Target: the tRNA threonylcarbamoyladenosine biosynthesis protein TsaE from Gammaproteobacteria, possibly one domain of it: MQIKLRNTEATEAFGAELSRLLPHKCLIFLKGQLGAGKTTLVRGLLRAFGHQGAVKSPTYTLVEEYMSNGRAVIHFDLYRLSDPEELEWIGINDYLDQDAVCLIEWPEMGEGFLPEPDLVLTLSVVGQERNLKVETSNLSVKNFLSSVIKQRHTAIL
Starting binder, an antibody Fv with each chain numbered sequentially from 1: VH: QVQLVQSGAEVKKPGSSVKVSCKASGGTSSYRSISWVRQAPGQGLEWMGRILYIFEFTNYAQKFQGRVTITADKSTSTAYMELSSLRSEDTAVYYCAREGYNGGNPIVSFAYWGQGTLVTVSS VL: DIQMTQSPSSVSASVGDRVTITCRASQGNYNRLAWYQQTPGKAPKLLIYAASNLQSGVPSRFSGSGSGTDFTLTISSLQPEDFATYYCQQEEGYILTFGPGTKVDIK

In silico complex, binder last:
């Protein structure tokens, strides 16, 4: 399923709506080029859980952990991962076993060492807008997106 | 200080339609969500539907599906609820409501309510 | 569809009493339960969100607890302004449902 996000505000708002749809434990892969809006989406989700501080991708630290209003979020950025086997050294499975929403930017850098995700979000640049491709088995997310797509298609006629 | 101000009371005949407005002011000016809730005399609260403004998405309670239309006008910061094919059972106070924020956390609950609009359906 | 019940449907109480109101959903949710207070002729007022969080400006005598399908609103020491009707409300799949209400009357 695909939707268009008009600006940064829409990208953050999508992250906020995900916070209402996701279970406490969920693995999310975030794909897209540098500057496509992955961290902007994560910021929207974290602020919706009540986080008030800065949100930066943990490109050098690999992982950043958050706890807000009883919701745990673990944000990974694998961009600088030199060998996927490093995921075992940092104890990735211990993080993924937690009752938390795990967000992994650049999951392709960890190919072969990551489990199947619950949600794959792919952001691509289209002019000043972003195209968001969503792949998931989560029924709440599917139903929300299907309804948005259906209503936008009908309204544009 | 978000304020929601609704249009005035209306008297309608059975079979007609009513359109109630809800203008937001104060606080952040962007709408994210506006819901409509009604209350018949001596009865409880009944959620009718919602508009998610930034996604141009609406969803309705099954009871009202096909009779209710919720819209918004970005330029005037105003949401509308239209209920068609009115019956005497539609006599109620109609509220608009908006989710609040607490310390930058959007709460999934209605912190802001309009004053209510009485719609009376009688012959 | 999720159905909500509240118990009791009404209660007579005196100033200073402890009042407990329960709300039950037919299906569990993600802690997205709210409590509202309504006095006659006025819009509802949010008291508790996310089952247990006190809304800003609400007196600390109000508290919420529970999870899954069973939730409780407690007024630790009833005040004259607390005589009202109380509604629980939940959200599941962007569908919102209110409980039928509990009326708290002066004894």
């Amino acid at each position: 399923m695909q939707i268009k996000l008009r600006n940064t505000e829409a990208t953050e708002a999508f992250g906020a709506e995900l916070s209402r749809l996701l279970p406490h434990k969920c693995l999310i892969f975030l794909k897209g080029q540098l500057g496509a809006g992955k961290t902007t989406l994560v910021r929207g989700l974290l602020r919706a859980f009540g986080h008030q501080g800065a949100v930066k991708s943990p490109t050098y630290t690999l992982v950043e952990e958050y706890m807000s209003n009883g919701r745990a979020v673990i944000h990974f950025d694998l961009y600088r991962l030199s060998d996927p086997e490093e995921l075992e050294w940092i104890g990735i499975n211990d993080y993924l076993d937690q009752d938390a929403v795990c967000l992994i930017e650049w999951p392709e850098m960890g190919e072969g060492f990551l489990p199947e995700p619950d949600l794959v979000l792919t952001l691509s640049v289209v002019g000043q807008e972003r195209n968001l491709k969503v792949e998931t088995s989560n029924l709440s997310v599917k139903n929300f997106l299907s309804s948005v797509i259906k209503q936008r298609h009908t309204a544009i006629l | 200080q978000v304020q929601l101000v609704q249009s005035g009371a209306e008297v309608k005949k059975p079979g007609s339609s009513v359109k109630v407005s809800c203008k937001a002011s104060g606080g952040t000016s962007s709408y994210r969500s506006i819901s409509w809730v009604r209350q018949a005399p001596g009865q409880g609260l009944e959620w009718m539907g919602r508009i998610l403004y930034i996604f141009e998405f609406t969803n309705y309670a099954q009871k009202f599906q096909g009779r209710v239309t919720i819209t918004a006008d970005k330029s005037t910061s105003t949401a509308y609820m239209e209920l068609s094919s009115l019956r005497s059972e539609d006599t109620a106070v109609y509220y608009c409501a908006r989710e609040g924020y607490n310390g930058g956390n959007p709460i999934v609950s209605f912190a802001y309510w309009g004053q209510g609009t009485l719609v009376t359906v009688s012959s | 569809d999720i159905q909500m019940t509240q118990s009791p449907s009404s209660v007579s109480a005196s100033v200073g009493d402890r009042v407990t109101i329960t709300c039950r959903a037919s299906q569990g949710n993600y802690n997205r339960l709210a409590w509202y207070q309504q006095t006659p002729g006025k819009a509802p007022k949010l008291l508790i969100y996310a089952a247990s969080n006190l809304q800003s400006g609400v007196p600390s005598r109000f508290s919420g607890s529970g999870s899954g399908t069973d939730f409780t609103l407690t007024i630790s020491s009833l005040q004259p302004e607390d005589f009202a009707t109380y509604y629980c409300q939940q959200e599941e799949g962007y569908i919102l449902t209110f409980g039928p209400g509990t009326k708290v009357d002066i004894k």

The structures and outcomes here are all computed predictions; none of them was measured in an assay.

### Trial 1: VH F55M

With F55M in CDR-H2 of VH, is binding to the target tightened or loosened? Loosened, by the look of the prediction, and by a wide margin. The best design so far, still the starting one, stays as it was. Phe55 of VH packs against Ala13, Phe14 and Glu17 of the target. With Met55 the model settles on no reliable placement, so there are no new contacts to compare. Methionine is also hydrophobic, so lost greasiness is not an obvious cause, and the contacts leave the drop unexplained.

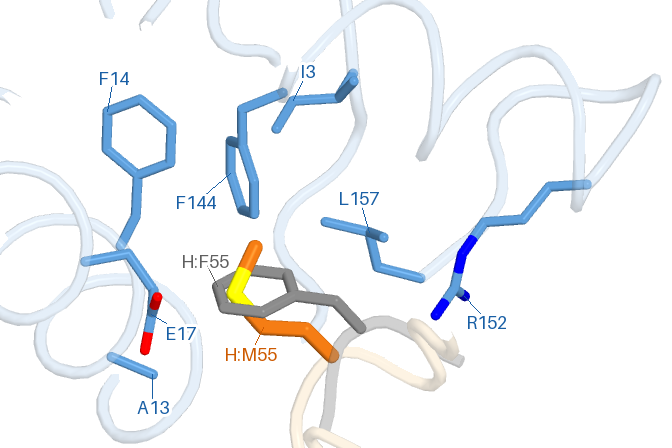
VH F55M, with the old side chain in gray, the new one in orange and target residues including Ala13, Phe14 and Glu17 in blue. Throughout, dashed lines are the polar contacts of just the one model drawn; only those that persist from model to model count as bonds in the text.

### Trial 2: VL Y94L

Tag the Y94L variant, a mutation in CDR-L3 of VL, with one of: better, worse, tie. Better, and by a large predicted margin, so it becomes the best design so far. Tyr94 of VL hydrogen-bonds to the target's Glu17 and packs on Glu17, Leu21 and Phe144. Leu94 gives up the hydrogen bond and packs on Arg20, Leu21 and Phe144. Elsewhere, Tyr31 of VH picks up packing on Ala13. A likely reason is that a purely hydrophobic side chain suits Leu21 and Phe144 well enough to outweigh the lost polar contact.

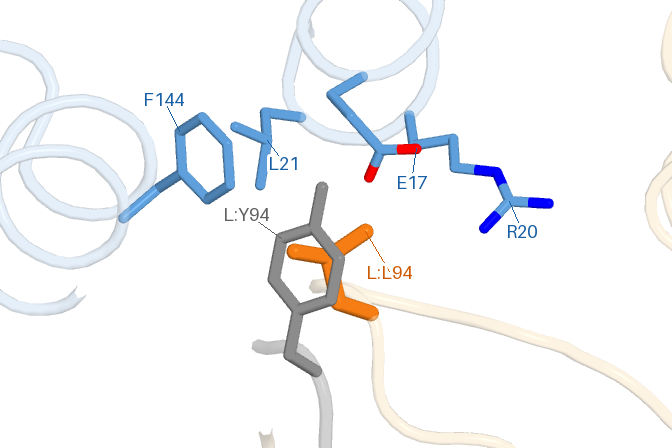
VL Y94L, with target residues Glu17, Arg20, Leu21 and Phe144.

### Trial 3: VH E99W

How does E99W, in CDR-H3 of VH, stack up against the best design so far on predicted binding? Far behind it, so the mutation is not carried forward. Glu99 of VH forms a salt bridge with the target's Arg20. Trp99 has no negative charge to offer, and the model finds no placement for it that can be trusted. Losing the charge pairing probably contributes, though the uncertain pose hides the rest.

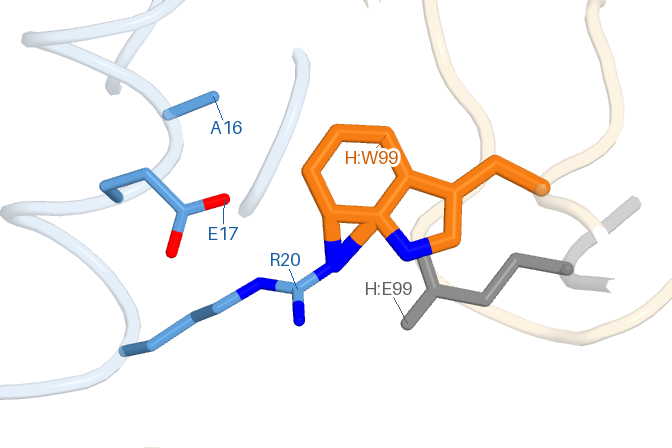
VH E99W, with target residues Ala16, Glu17 and Arg20.

### Trial 4: VL L94V

Would it be possible to say how predicted binding shifts, if at all, with L94V in CDR-L3 of VL? It shifts sharply downward, and Leu94 stays. Leu94 packs on the target's Arg20, Leu21 and Phe144, whereas Val94 only grazes Glu17 and Phe144. Both side chains are hydrophobic, but valine is smaller, and it is probably too short to fill the same space.

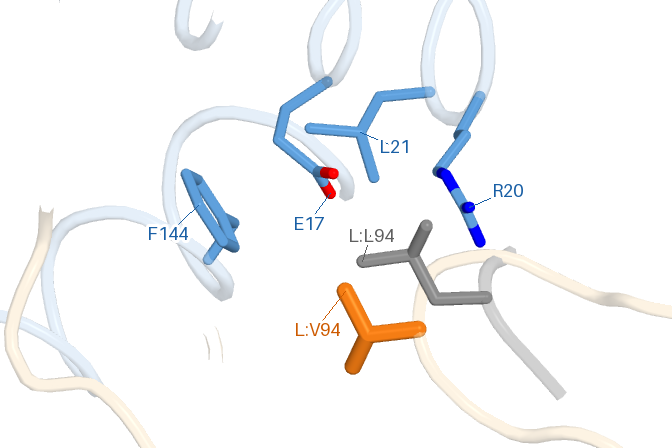
VL L94V, with target residues Glu17, Arg20, Leu21 and Phe144.

### Trial 5: VH R50K

Is predicted binding gained or reduced with R50K in CDR-H2 of VH? Reduced, plainly, so Arg50 is kept. In the best design so far, Arg50 of VH forms a salt bridge with the target's Glu17 while sitting near the like-charged Arg20. Lys50 is still close to Arg20 but no longer pairs with Glu17, and Tyr31 of VH loses its packing on Ala13. It seems that a positive charge is not enough here unless it reaches Glu17.

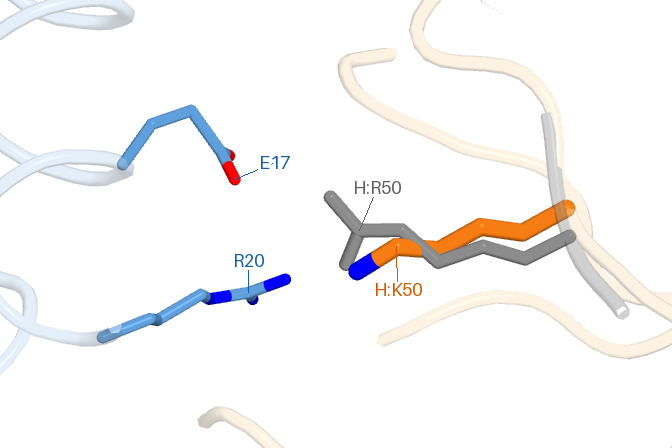
VH R50K, with target residues Glu17 and Arg20.

### Trial 6: VH F55L

With F55L in CDR-H2 of VH, is binding to the target tightened or loosened? Tightened, the prediction says, and F55L joins the best design so far. Phe55 now packs on the target's Leu5, Ala13 and Phe14. Leu55 packs on Ala10 and Ala13 instead, and its backbone hydrogen-bonds to Arg152. Nearby, Glu56 of VH gains a salt bridge with Arg152, while Ile54 loses its packing on Ala13. Leucine's smaller size may suit the small alanines, with the new contacts to Arg152 helping.

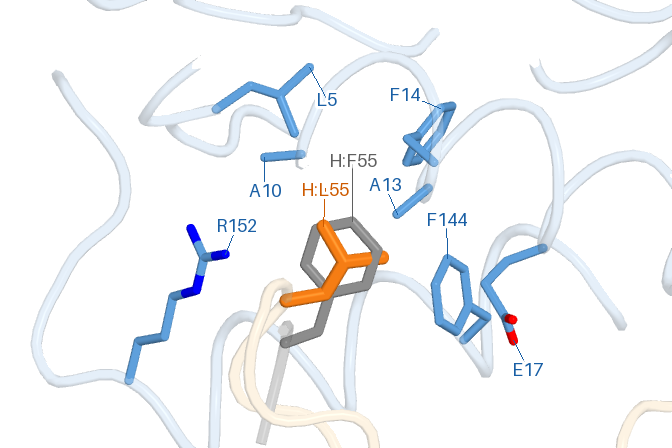
VH F55L, with target residues including Leu5, Ala10, Ala13, Phe14 and Arg152.

### Trial 7: VL G93K

Tag the G93K variant, in CDR-L3 of VL, with one of: better, worse, tie. Tie, as predicted, so the best design so far stands. Gly93 lightly touches the target's Arg20 and Leu21. Lys93 does the same and adds a faint contact with Ser140. The long, positively charged side chain finds no acidic partner, which may be why it earns nothing.

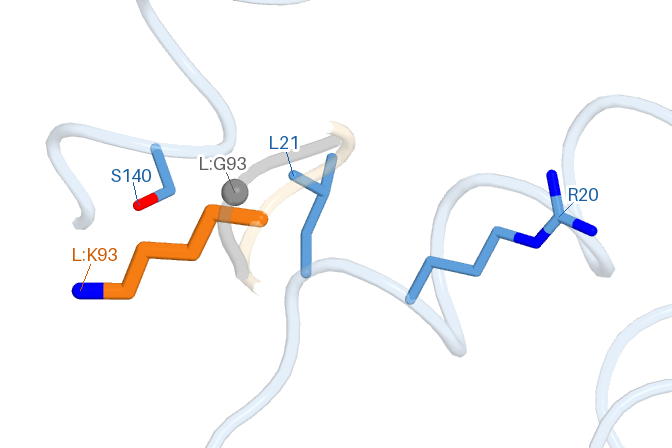
VL G93K, with target residues Arg20, Leu21 and Ser140.

### Trial 8: VL Y30D

How does Y30D, in CDR-L1 of VL, stack up against the best design so far on predicted binding? Roughly level, so Tyr30 remains. Tyr30 packs on the target's Arg71. Asp30 makes only a slight contact with His24 and does not pair with Arg71, despite its opposite charge. Arg32 of VL also ends up near Arg71, like charge beside like. The contacts alone do not explain why the result holds level.

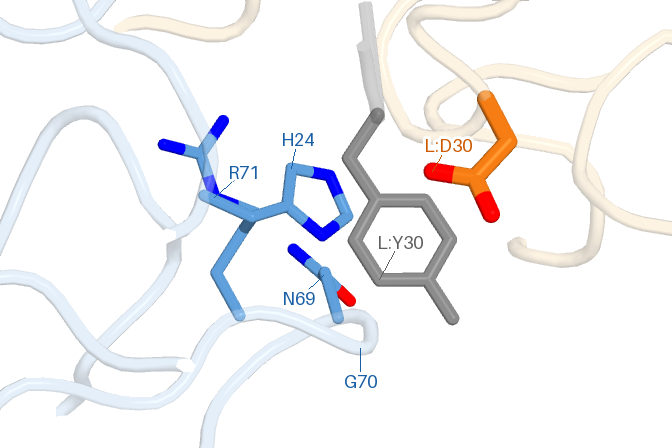
VL Y30D, with target residues His24, Asn69, Gly70 and Arg71.

### Trial 9: VH R50Y

Would it be possible to say how predicted binding shifts, if at all, with R50Y in CDR-H2 of VH? It shifts far downward, and Arg50 stays. Arg50 holds a salt bridge with the target's Glu17; Tyr50 merely brushes that residue. Tyrosine is uncharged, so the likely cost is the lost pairing with Glu17.

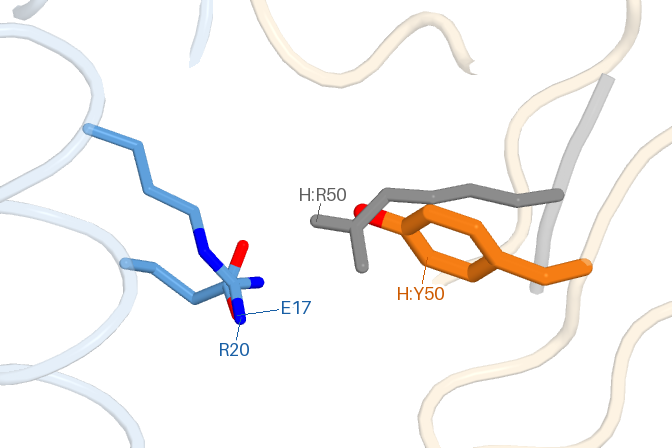
VH R50Y, with target residues Glu17 and Arg20.

### Trial 10: VH Y53N and I107M

Is predicted binding gained or reduced with Y53N in CDR-H2 and I107M in CDR-H3, both in VH? Reduced, so neither mutation is kept. Tyr53 lightly touches the target's Arg6, and Asn53 makes no steady contact. Ile107 has no steady contact, and Met107 just reaches Arg20. Leu55 of VH gains packing on Phe14 but loses its backbone hydrogen bond to Arg152. Asn105 of VH loses its packing on Arg47 and its hydrogen bond to the backbone of His51. In VL, Arg32 gains a hydrogen bond to the backbone of Ser19 but comes near the like-charged Arg71. The lost contacts may account for the drop, but the two mutations came together and the blame cannot be divided.

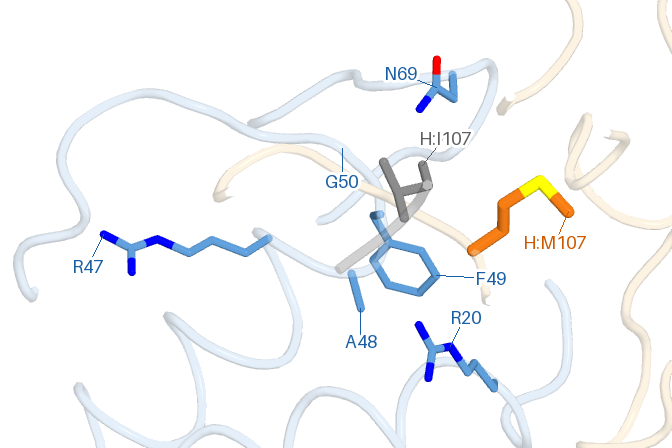
VH I107M, with target residues including Arg20, Arg47, Ala48 and Phe49.

### Trial 11: VH E99Y

With E99Y in CDR-H3 of VH, is binding to the target tightened or loosened? Loosened, by the model's reckoning, so Glu99 stays. Its salt bridge with the target's Arg20 shrinks to a light touch from Tyr99. Glu56 of VH also loses its salt bridge with Arg152. New packing by VH Tyr31 on Ala16, Ile51 on Ala155 and Glu56 on Ile156 does not make up the difference. As with tryptophan here, an aromatic side chain cannot replace the negative charge facing Arg20, which is the probable reason.

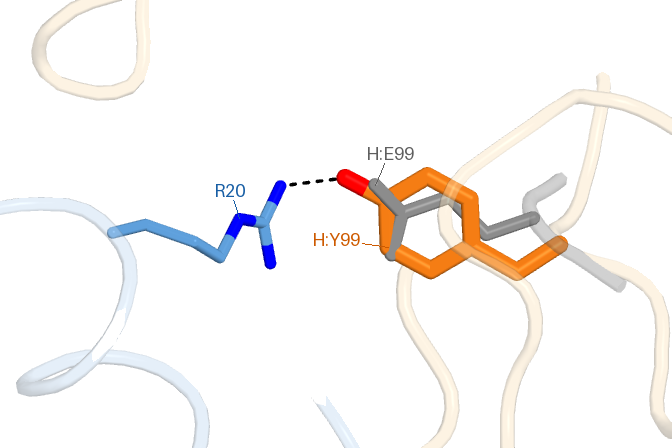
VH E99Y, with target residue Arg20.

### Trial 12: VL G93E

Tag the G93E variant, in CDR-L3 of VL, with one of: better, worse, tie. Tie, on the prediction, and Gly93 is retained. Glu93 trades glycine's faint contacts with the target's Arg20 and Leu21 for a hydrogen bond to Ser140. Tyr31 of VH gains packing on Ala16, and Arg32 of VL sits near Arg71 rather than Arg20. One new hydrogen bond apparently adds little; lysine at this position also came out level.

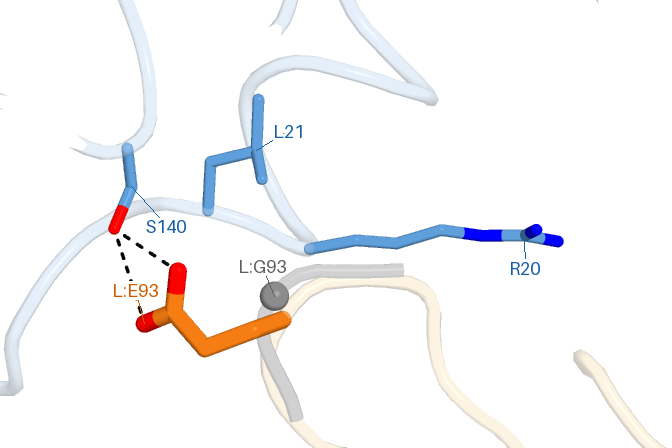
VL G93E, with target residues Arg20, Leu21 and Ser140.

### Trial 13: VL Y30N

How does Y30N, in CDR-L1 of VL, stack up against the best design so far on predicted binding? Roughly level, so nothing changes. Tyr30's packing on the target's Arg71 gives way to light touches by Asn30 on His24, Asn69 and Arg71. Aspartate alone gave the same result, so this position seems tolerant, perhaps because tyrosine's packing there is worth little.

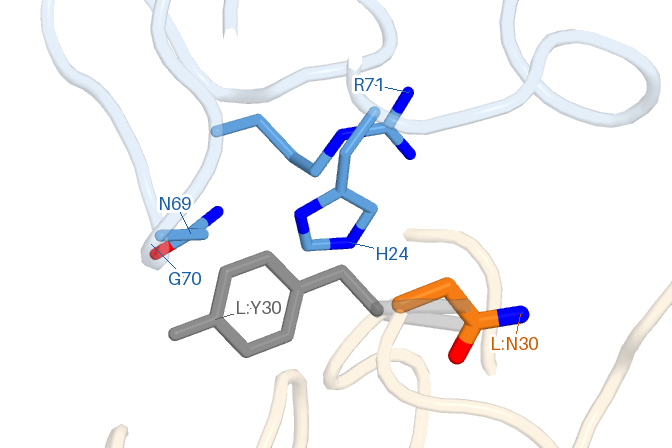
VL Y30N, with target residues His24, Asn69, Gly70 and Arg71.

### Trial 14: VH S29M

Would it be possible to say how predicted binding shifts, if at all, with S29M in CDR-H1 of VH? It doesn't shift noticeably, and Ser29 stays. Ser29 has no steady contact with the target, and Met29 only skims Glu9. Arg32 of VL also comes near the like-charged Arg71. A hydrophobic side chain has little to gain from a charged glutamate, which may be why the change is neutral.

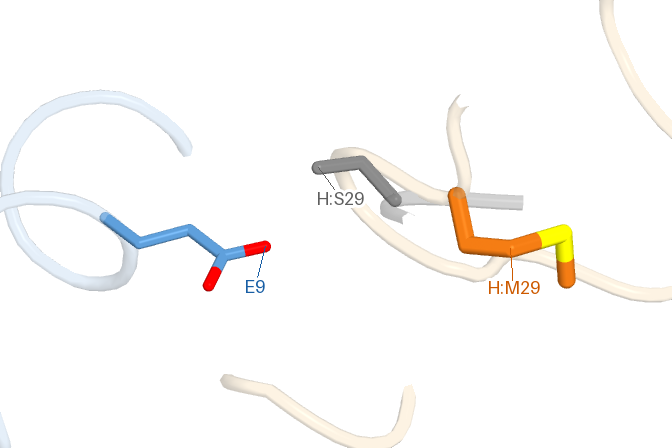
VH S29M, with target residue Glu9.

### Trial 15: VL Y30D and A50S

Is predicted binding gained or reduced with Y30D in CDR-L1 and A50S in CDR-L2, both in VL? Gained, and the pair enters the best design so far. Tyr30 packs on the target's Arg71; Asp30 now forms a salt bridge with Arg71 and packs on His24. Ala50 barely meets Asn69, while Ser50 packs on it. The whole pose shifts: Tyr31 of VH gains packing on Ala16 and hydrogen bonds to Glu17 and Arg20, while Asn105 of VH loses its contacts with Arg47 and His51. Y30D alone came out level, so it does not explain the gain by itself. A50S was never tried alone, so its share is unknown.

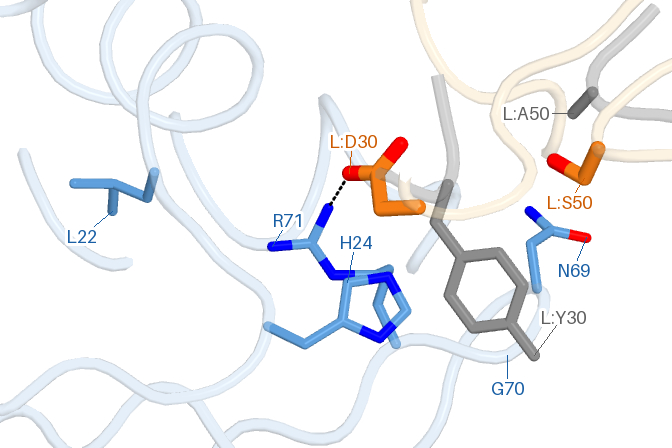
VL Y30D and A50S, with target residues Leu22, His24, Asn69, Gly70 and Arg71.

### The overall best

The overall best is the design from trial 15, carrying VL Y94L, VH F55L, VL Y30D and VL A50S. It is predicted to bind far better than the starting design: VH: QVQLVQSGAEVKKPGSSVKVSCKASGGTSSYRSISWVRQAPGQGLEWMGRILYILEFTNYAQKFQGRVTITADKSTSTAYMELSSLRSEDTAVYYCAREGYNGGNPIVSFAYWGQGTLVTVSS VL: DIQMTQSPSSVSASVGDRVTITCRASQGNDNRLAWYQQTPGKAPKLLIYSASNLQSGVPSRFSGSGSGTDFTLTISSLQPEDFATYYCQQEEGLILTFGPGTKVDIK

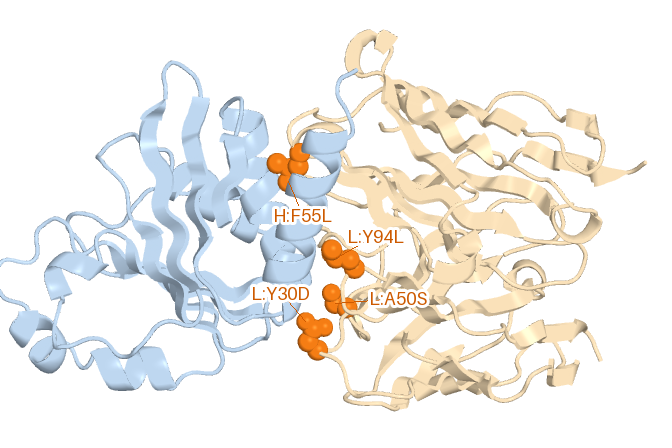
The whole complex, with the target in pale blue, the binder in pale orange and the side chains that differ from the start as orange spheres.

### What this target wants from a binder

The predictions favor a binder that matches the target's charges and fills its hydrophobic patches with side chains of the right size. At VH 50, keep arginine to pair with Glu17; lysine and tyrosine both lose that bridge. At VH 99, keep glutamate for Arg20, and avoid tryptophan and tyrosine.

At VL 94, leucine suits the patch around Leu21 and Phe144 better than tyrosine or the shorter valine. At VH 55, leucine is favored over phenylalanine beside Ala10 and Ala13. Methionine fared badly there, though it was tried only in the starting design, before VL Y94L.

VL 93 and VH 29 tolerate the changes tried but repay none of them. VL 30 is tolerant too, and aspartate there is favored only together with serine at VL 50, where it meets Arg71. Whether that serine would help alone remains open, as does which half of VH Y53N and I107M does the harm.